Nanobody design against a Halobacterial output domain-containing protein

The binder covers a helix of a bacterial Halobacterial output domain-containing protein, along with a neighboring strand and nearby loops. This surface mixes acidic and hydrophobic side chains, with an arginine just past the end of the helix. All structures and outcomes here are computed predictions, and none has been tested experimentally.

Target sequence: MSEIQTYRVHARDDDRSHGHAVDASSFEEAAIAFVEMWRPPVDADNEVSVIVRETESGVELCYRIDLDGGDAMPCQ

Starting nanobody (VHH): QVQLQESGGGLVQAGGSLRLSCAASGNINSNTVMGWYRQAPGKEREFVAGIFRSITSYADSVKGRFTISRDNAKNTVYLQMNSLKPEDTAVYYCAARSYLSREDYWGQGTQVTVSS

A model of the two together, with the target as the first chain:
Amino acid sequence: MSEIQTYRVHARDDDRSHGHAVDASSFEEAAIAFVEMWRPPVDADNEVSVIVRETESGVELCYRIDLDGGDAMPCQ
Amino acid sequence: QVQLQESGGGLVQAGGSLRLSCAASGNINSNTVMGWYRQAPGKEREFVAGIFRSITSYADSVKGRFTISRDNAKNTVYLQMNSLKPEDTAVYYCAARSYLSREDYWGQGTQVTVSS
């Protein structure tokens, strides 16, 4: 059973103060939920990168989300 | 296709409560955000609350007063509205939206009027 954690998510091209809190069961779920709920602008390749910070641990991960395929991949 | 039907709107005194319901029909994919938006006369439609699976979000103006919830067995989303203010007066719309699927469905709206 996955535990719910609080994440803060913001678009990589945006100020982190414009991010949103998301309660989710994983970093990836938090990233997808952020994109679906707040709809950040995409780049020329129809992709958006988001930074996901787990509040309790302070760990940050980056995900690139492709709106054409719907896939979330780690940033490079 | 998804069809959305709102209910529960009406006239209420300031400080009162209402519960809106949105019954959905059709197939709703796992990336769909169910939500409530509102539009007062002469103003733009604004986000009120959304739910994605178990994840919720609220506009700052309603945090602590409104609660969104979901009954998956009934395919229905609710908006519990407490401590209502005249500024909450609007037509409330249910929406089923997916950014990743490029699909947006809207209900026809239900009027909420809060008298002082």

Residues are numbered sequentially along each chain, without an antibody numbering scheme. At the start, the binder's CDR2 lies across the target's helix from E29 to W38 and reaches strand residues V22 and A24, while CDR3 meets target E36, R39, N46 and L67. Each variant is built on the best design so far and compared with it.

1. The verdict on L100F is improved predicted binding. In CDR3, leucine rests against target E36 and L67 and makes a backbone hydrogen bond to E36. Phenylalanine gives up that bond but also reaches target I32, I65 and G70, so the larger ring probably covers this hydrophobic patch better. Elsewhere, binder R53 loses its salt bridge to target E29, F47 settles against target M37 and W38, and T56 forms a backbone hydrogen bond with target D23. L100F is carried forward.

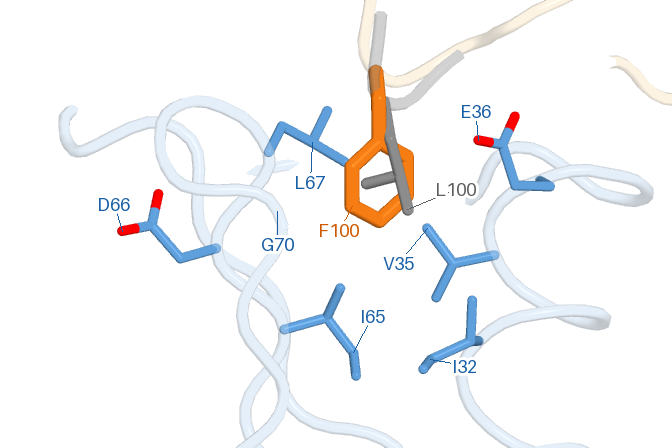
L100F near target I32, E36, I65, L67 and G70, with the old side chain gray, the new one orange and target residues blue. In every panel, a dashed line is a polar contact in that particular model; the text goes by what most predictions agree on, which may be fewer bonds.

2. Carrying G50D, the modeled complex appears less stable than the best design so far. This CDR2 position only grazes target M37 with either residue, but binder V33 loses M37, and F47 loses both M37 and W38. A carboxylate with no partner probably fits poorly beside the methionine. G50 stays.

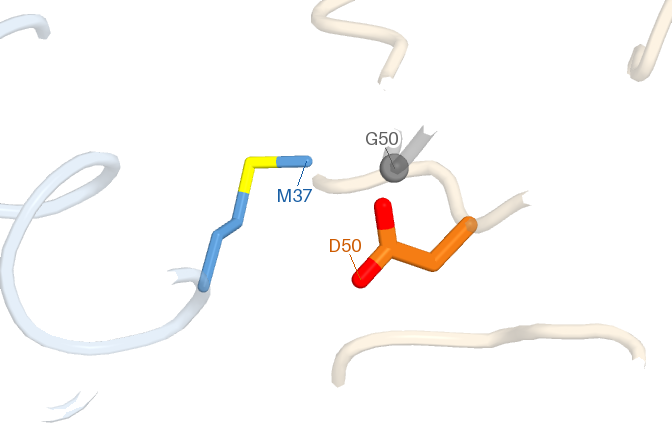
G50D beside target M37.

3. With S57R, the binder is predicted to bind about as before. The CDR2 serine hydrogen-bonds to target W38 and the backbone of A21, and touches V22 and M37. Arginine instead bonds to the M37 backbone and lies against W38. The binder's new F47 and T56 contacts disappear while the R53 salt bridge returns, so gains and losses may cancel. The mutation is not kept.

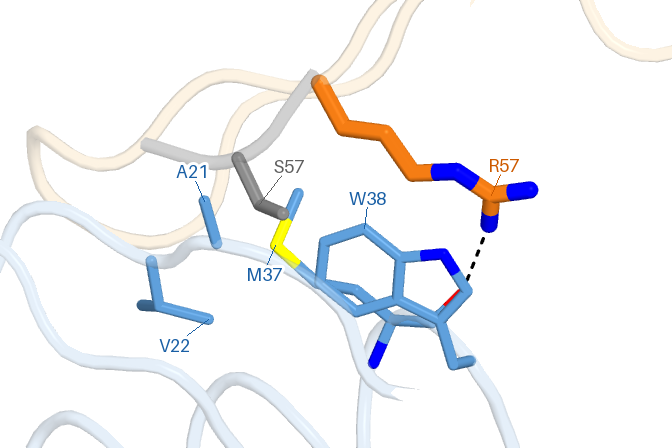
S57R with target A21, V22, M37 and W38.

4. The modeled complex suggests that R97T tightens binding. The binder's CDR3 arginine sits against target R39, putting two positive charges together. Threonine is short and neutral and hardly reaches R39. No contacts are gained elsewhere, so relief of repulsion is the likely explanation. R97T joins L100F.

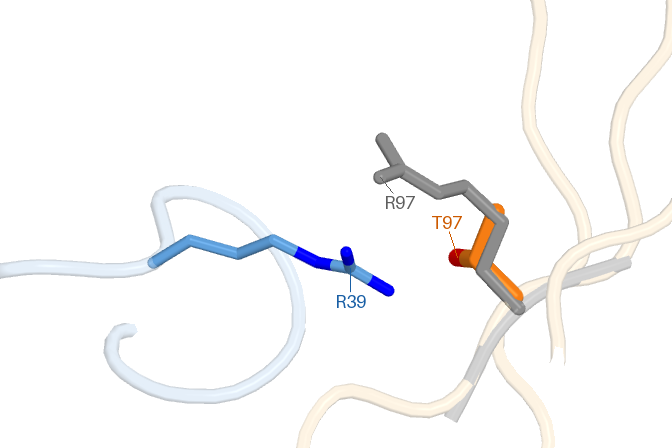
R97T beside target R39.

5. With I55L/Y99P/F100G/D104E in place, the binder is expected to bind far worse. L55 keeps the isoleucine's contacts with target A24, E29 and A33, but all three mutated CDR3 positions disengage. Gone are Y99's broad contact from target V35 to V42 and with L67, F100's hydrophobic contacts, and D104's salt bridge to target R39. Stripping two aromatic rings from the loop is a plausible cause, though no mutation is isolated. All are discarded.

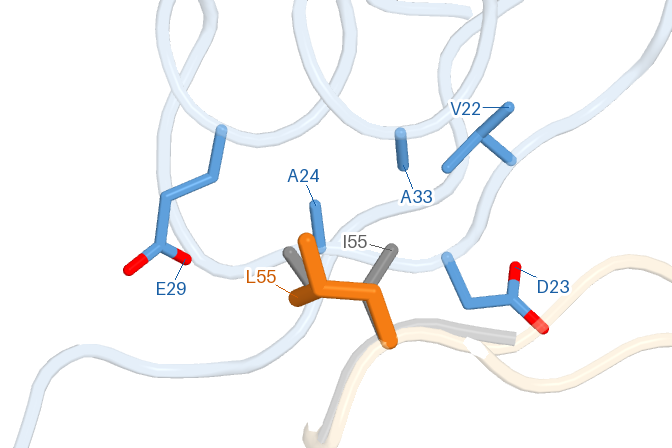
I55L with target V22, D23, A24, E29 and A33.

6. For G50D, now on the design containing T97, the verdict is greatly reduced predicted binding. Aspartate again makes only marginal contact with target M37, and binder V33 and F47 lose the same contacts as in variant 2. A new hydrogen bond from binder T97 to target R39 does not compensate. The repeat supports a poor fit for aspartate here, and G50 stays.

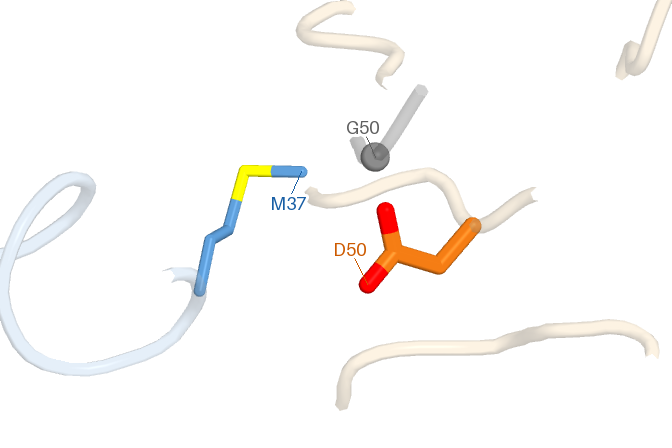
G50D next to target M37.

7. Carrying N29S/F52L/S57R/S98R, the modeled complex appears much less stable. Binder position 29, in CDR1, has no lasting target contact with either residue. L52 trades target I32 for M37, and R57 gives up the serine's hydrogen bonds to target A21 and W38. R98 replaces a backbone hydrogen bond to target R39 with a salt bridge to E36. Binder F47 also leaves the helix. The new salt bridge does not rescue the set, whose effects cannot be separated, and none of it is kept.

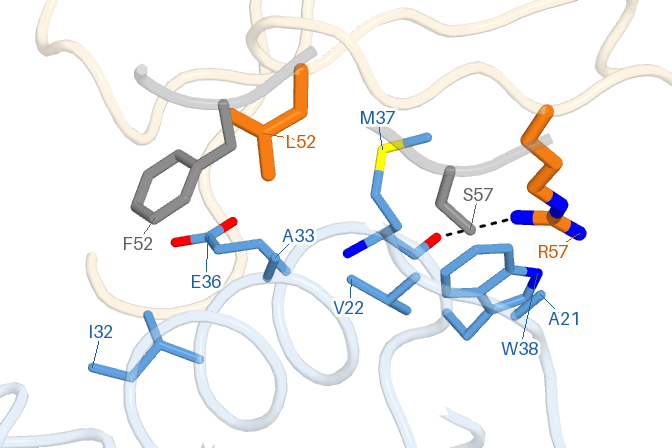
F52L and S57R with target A21, V22, I32, A33, E36, M37 and W38.

8. With I51G, predicted binding stays about the same. Both residues lie at the fringe of target M37, while neighboring binder F52 shifts from target I32 and E36 toward M37. Removing the whole side chain costs little, which suggests that it contributes little directly to the interface. I51 is retained.

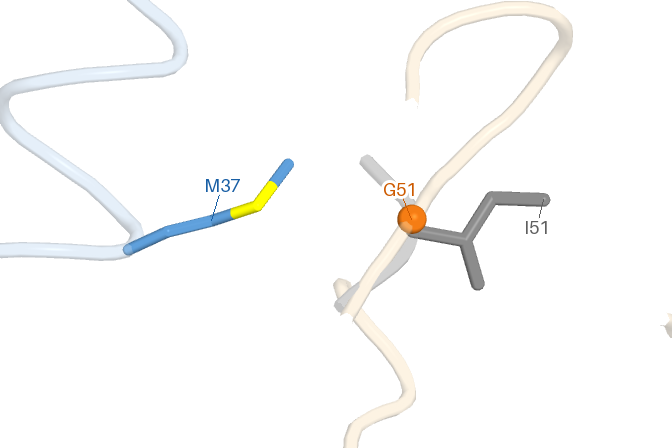
I51G beside target M37.

9. Modeling suggests that G50F/I51L/T97S/S98W greatly loosens binding. Previously, binder positions 50 and 51 skim target M37, T97 skims R39, and S98 makes a backbone hydrogen bond to R39. The variant cannot be placed reliably on the target, so its contacts are unknown. Two large rings replacing small residues may crowd the interface, but that is conjecture. The set is rejected.

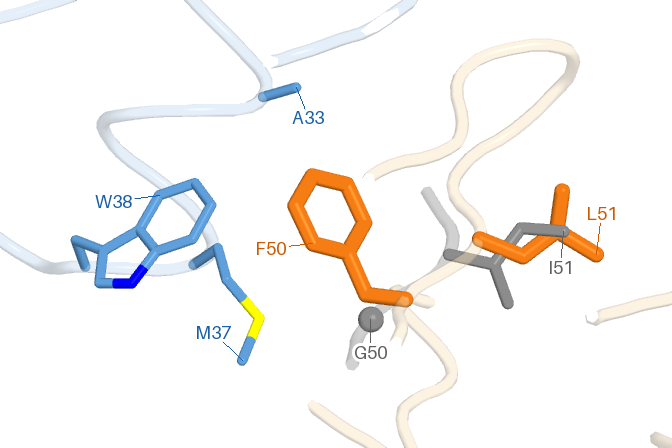
G50F and I51L with target A33, M37 and W38.

10. With S57R on the design containing T97, the binder is expected to bind far worse. As in variant 3, arginine exchanges the serine's hydrogen bonds and V22 contact for a bond to the target's M37 backbone and contact with W38, and binder F47 leaves the helix. The contacts do not explain why a similar exchange was neutral earlier, so tolerance in one design need not transfer to another. S57 stays.

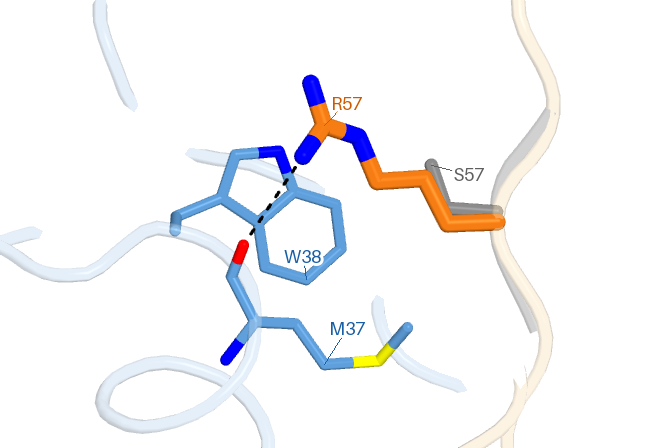
S57R near target M37 and W38, with the old binder laid onto the new pose.

11. The verdict on F100L/D104E is sharply reduced predicted binding, with no dependable binding pose. The mutations shrink the side chain that meets target E36, I65, L67 and G70 and lengthen the one paired with target R39. The result agrees with the preference for phenylalanine in variant 1, but D104E could also contribute. Neither is kept.

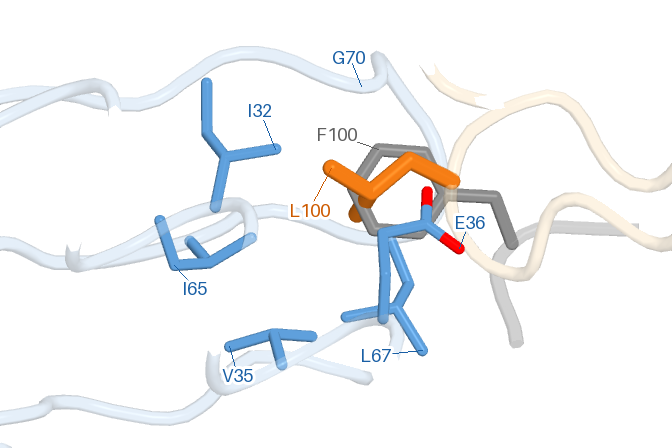
F100L with target I32, V35, E36, I65, L67 and G70.

12. Carrying G50D/I55L/Y58D/F100Y, the modeled complex appears far less stable, and the binder's placement is uncertain. Binder Y58 previously brushes target A21, D23 and W38, so aspartate there could bring two negative charges together. Y100 adds a hydroxyl to a ring used for largely hydrophobic contact. Since G50D is unfavorable alone, the result says little about the other three mutations. All are dropped.

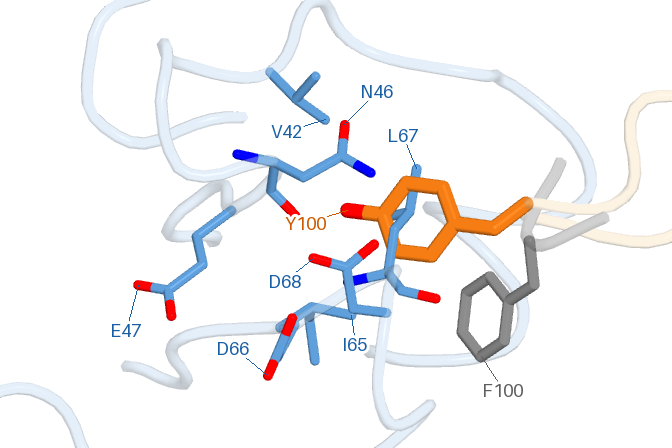
F100Y near target V42, N46, I65, L67 and D68, with the variant laid onto the earlier design's pose.

13. With I55L/Y99F, the binder is predicted to bind much less readily. L55 again preserves its contacts. F99 keeps target V35, E36, R39 and L67 but loses P40 and V42, including the hydrogen bond to the P40 backbone. The tyrosine hydroxyl may help anchor the ring in this pose, although a cost from I55L cannot be excluded. Neither mutation is adopted.

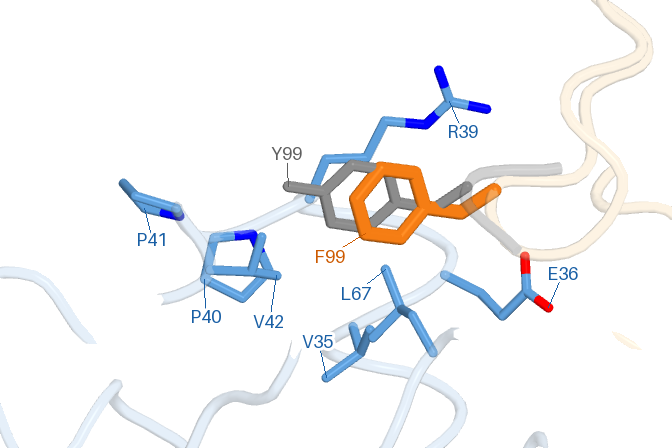
Y99F with target V35, E36, R39, P40, P41, V42 and L67.

14. The modeled complex suggests that A59L/Y99R/F100I/D104A tightens binding. R99 replaces the tyrosine's broad contact with a salt bridge to target E36 and a hydrogen bond to the G70 backbone. I100 and A104 make no persistent target contacts, and L59, like alanine, just brushes target W38. Binder V33 also leaves the helix. Charge pairing at E36 may outweigh the lost packing and the lost R39 salt bridge, but no single mutation can take the credit. All four are carried forward.

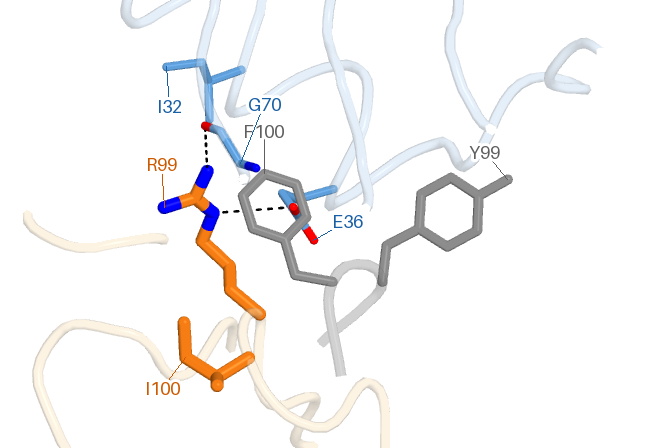
Y99R and F100I near target I32, E36 and G70, with the old binder laid onto the new pose.

15. With I51L/I100F in place, the binder plausibly binds better, according to the prediction. L51 remains at the margin of target M37. F100 lightly touches target D68, G69 and G70, where isoleucine has no stable contact, but does not recover its earlier hydrophobic packing. Such faint contacts do not clearly explain the gain or assign it to either mutation. Both are kept.

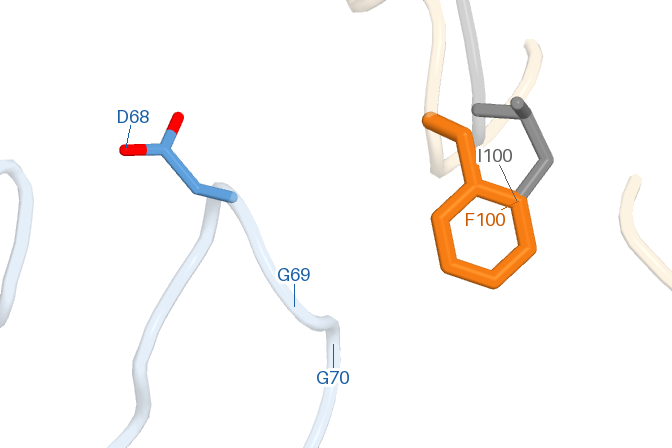
I100F beside target D68, G69 and G70.

16. The verdict on L51V/R99S is reduced predicted binding. V51 grazes target M37 just as leucine does. S99 can hydrogen-bond to target E36, but the salt bridge and the bond to G70 are lost, and binder R102 moves close to the like-charged target R39. Given the earlier tolerance of I51G, losing arginine is the likelier cause, though this is not isolated. L51 and R99 stay.

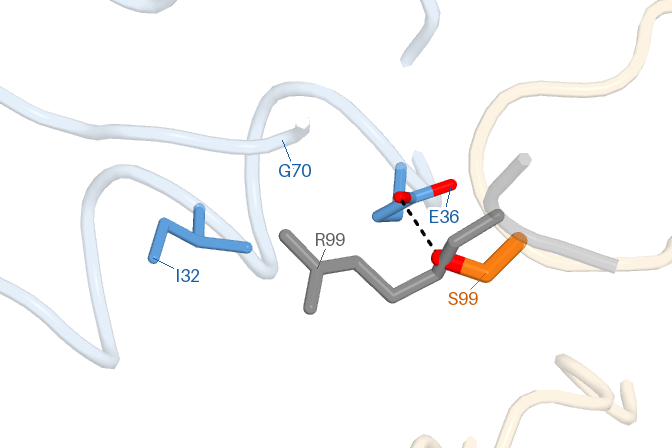
R99S with target I32, E36 and G70.

17. Carrying L59Y, the modeled complex appears far less stable. Both side chains make only slight contact with target W38, so the local contacts do not account for the drop. Binder R102 again approaches target R39, which hints at an unfavorable shift in pose. L59 stays.

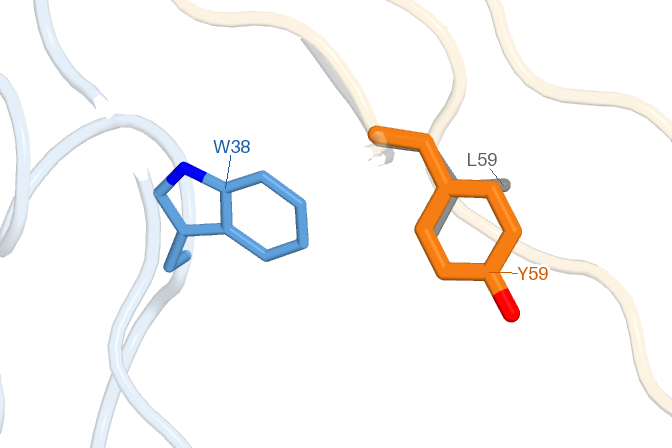
L59Y beside target W38.

18. With S57I, the binder is predicted to bind far less readily, and no convincing pose emerges. Serine touches target V22 and hydrogen-bonds to A21 and W38. Isoleucine has no hydroxyl and adds branched bulk, so it probably cannot bridge the strand and helix in the same way. S57 stays.

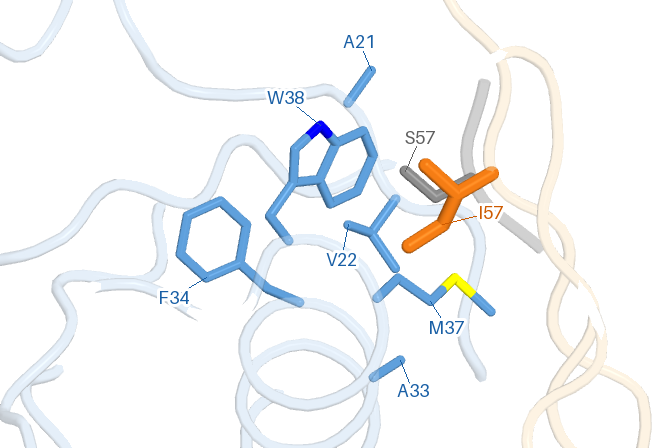
S57I with target A21, V22, A33, F34, M37 and W38.

The best design overall is variant 15, which differs from the start by I51L/A59L/R97T/Y99R/L100F/D104A. It is predicted to bind far better than the starting nanobody, and its interface is modeled with confidence.

Final sequence: QVQLQESGGGLVQAGGSLRLSCAASGNINSNTVMGWYRQAPGKEREFVAGLFRSITSYLDSVKGRFTISRDNAKNTVYLQMNSLKPEDTAVYYCAATSRFSREAYWGQGTQVTVSS

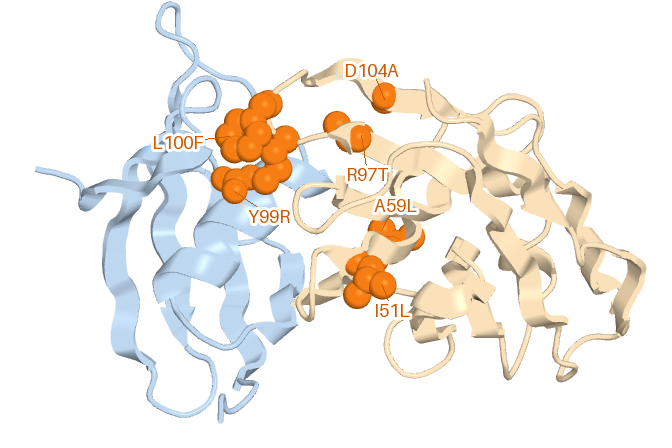
The whole final complex, with the target pale blue, the binder pale orange and side chains that differ from the start as orange spheres.

The predictions favor a binder that spans the target's helix and adjacent strand. Binder S57 is the best-supported anchor, a small polar residue that hydrogen-bonds to target A21 and W38. Hydrophobic I55 covers target A24, E29 and A33, and the aromatic framework residue F47 covers M37 and W38. The backbone of binder T56 bonds to target D23, while framework D60 and K63 form salt bridges with target R8 and D23. Of these supporting residues, only I55 is varied, and never alone.

In CDR3, the predictions favor matching the target's charges: binder R99 against target E36, binder R102 against target D68, and a short neutral residue at binder position 97, near target R39. Phenylalanine is the preferred residue at binder position 100, although its final contacts are light.

The predictions argue against aspartate at binder position 50, arginine or isoleucine at 57, tyrosine at 59, and positive charge facing target R39. Positions 50 and 59 deserve particular care, because they hardly touch the target and yet a single mutation at either can sharply weaken predicted binding.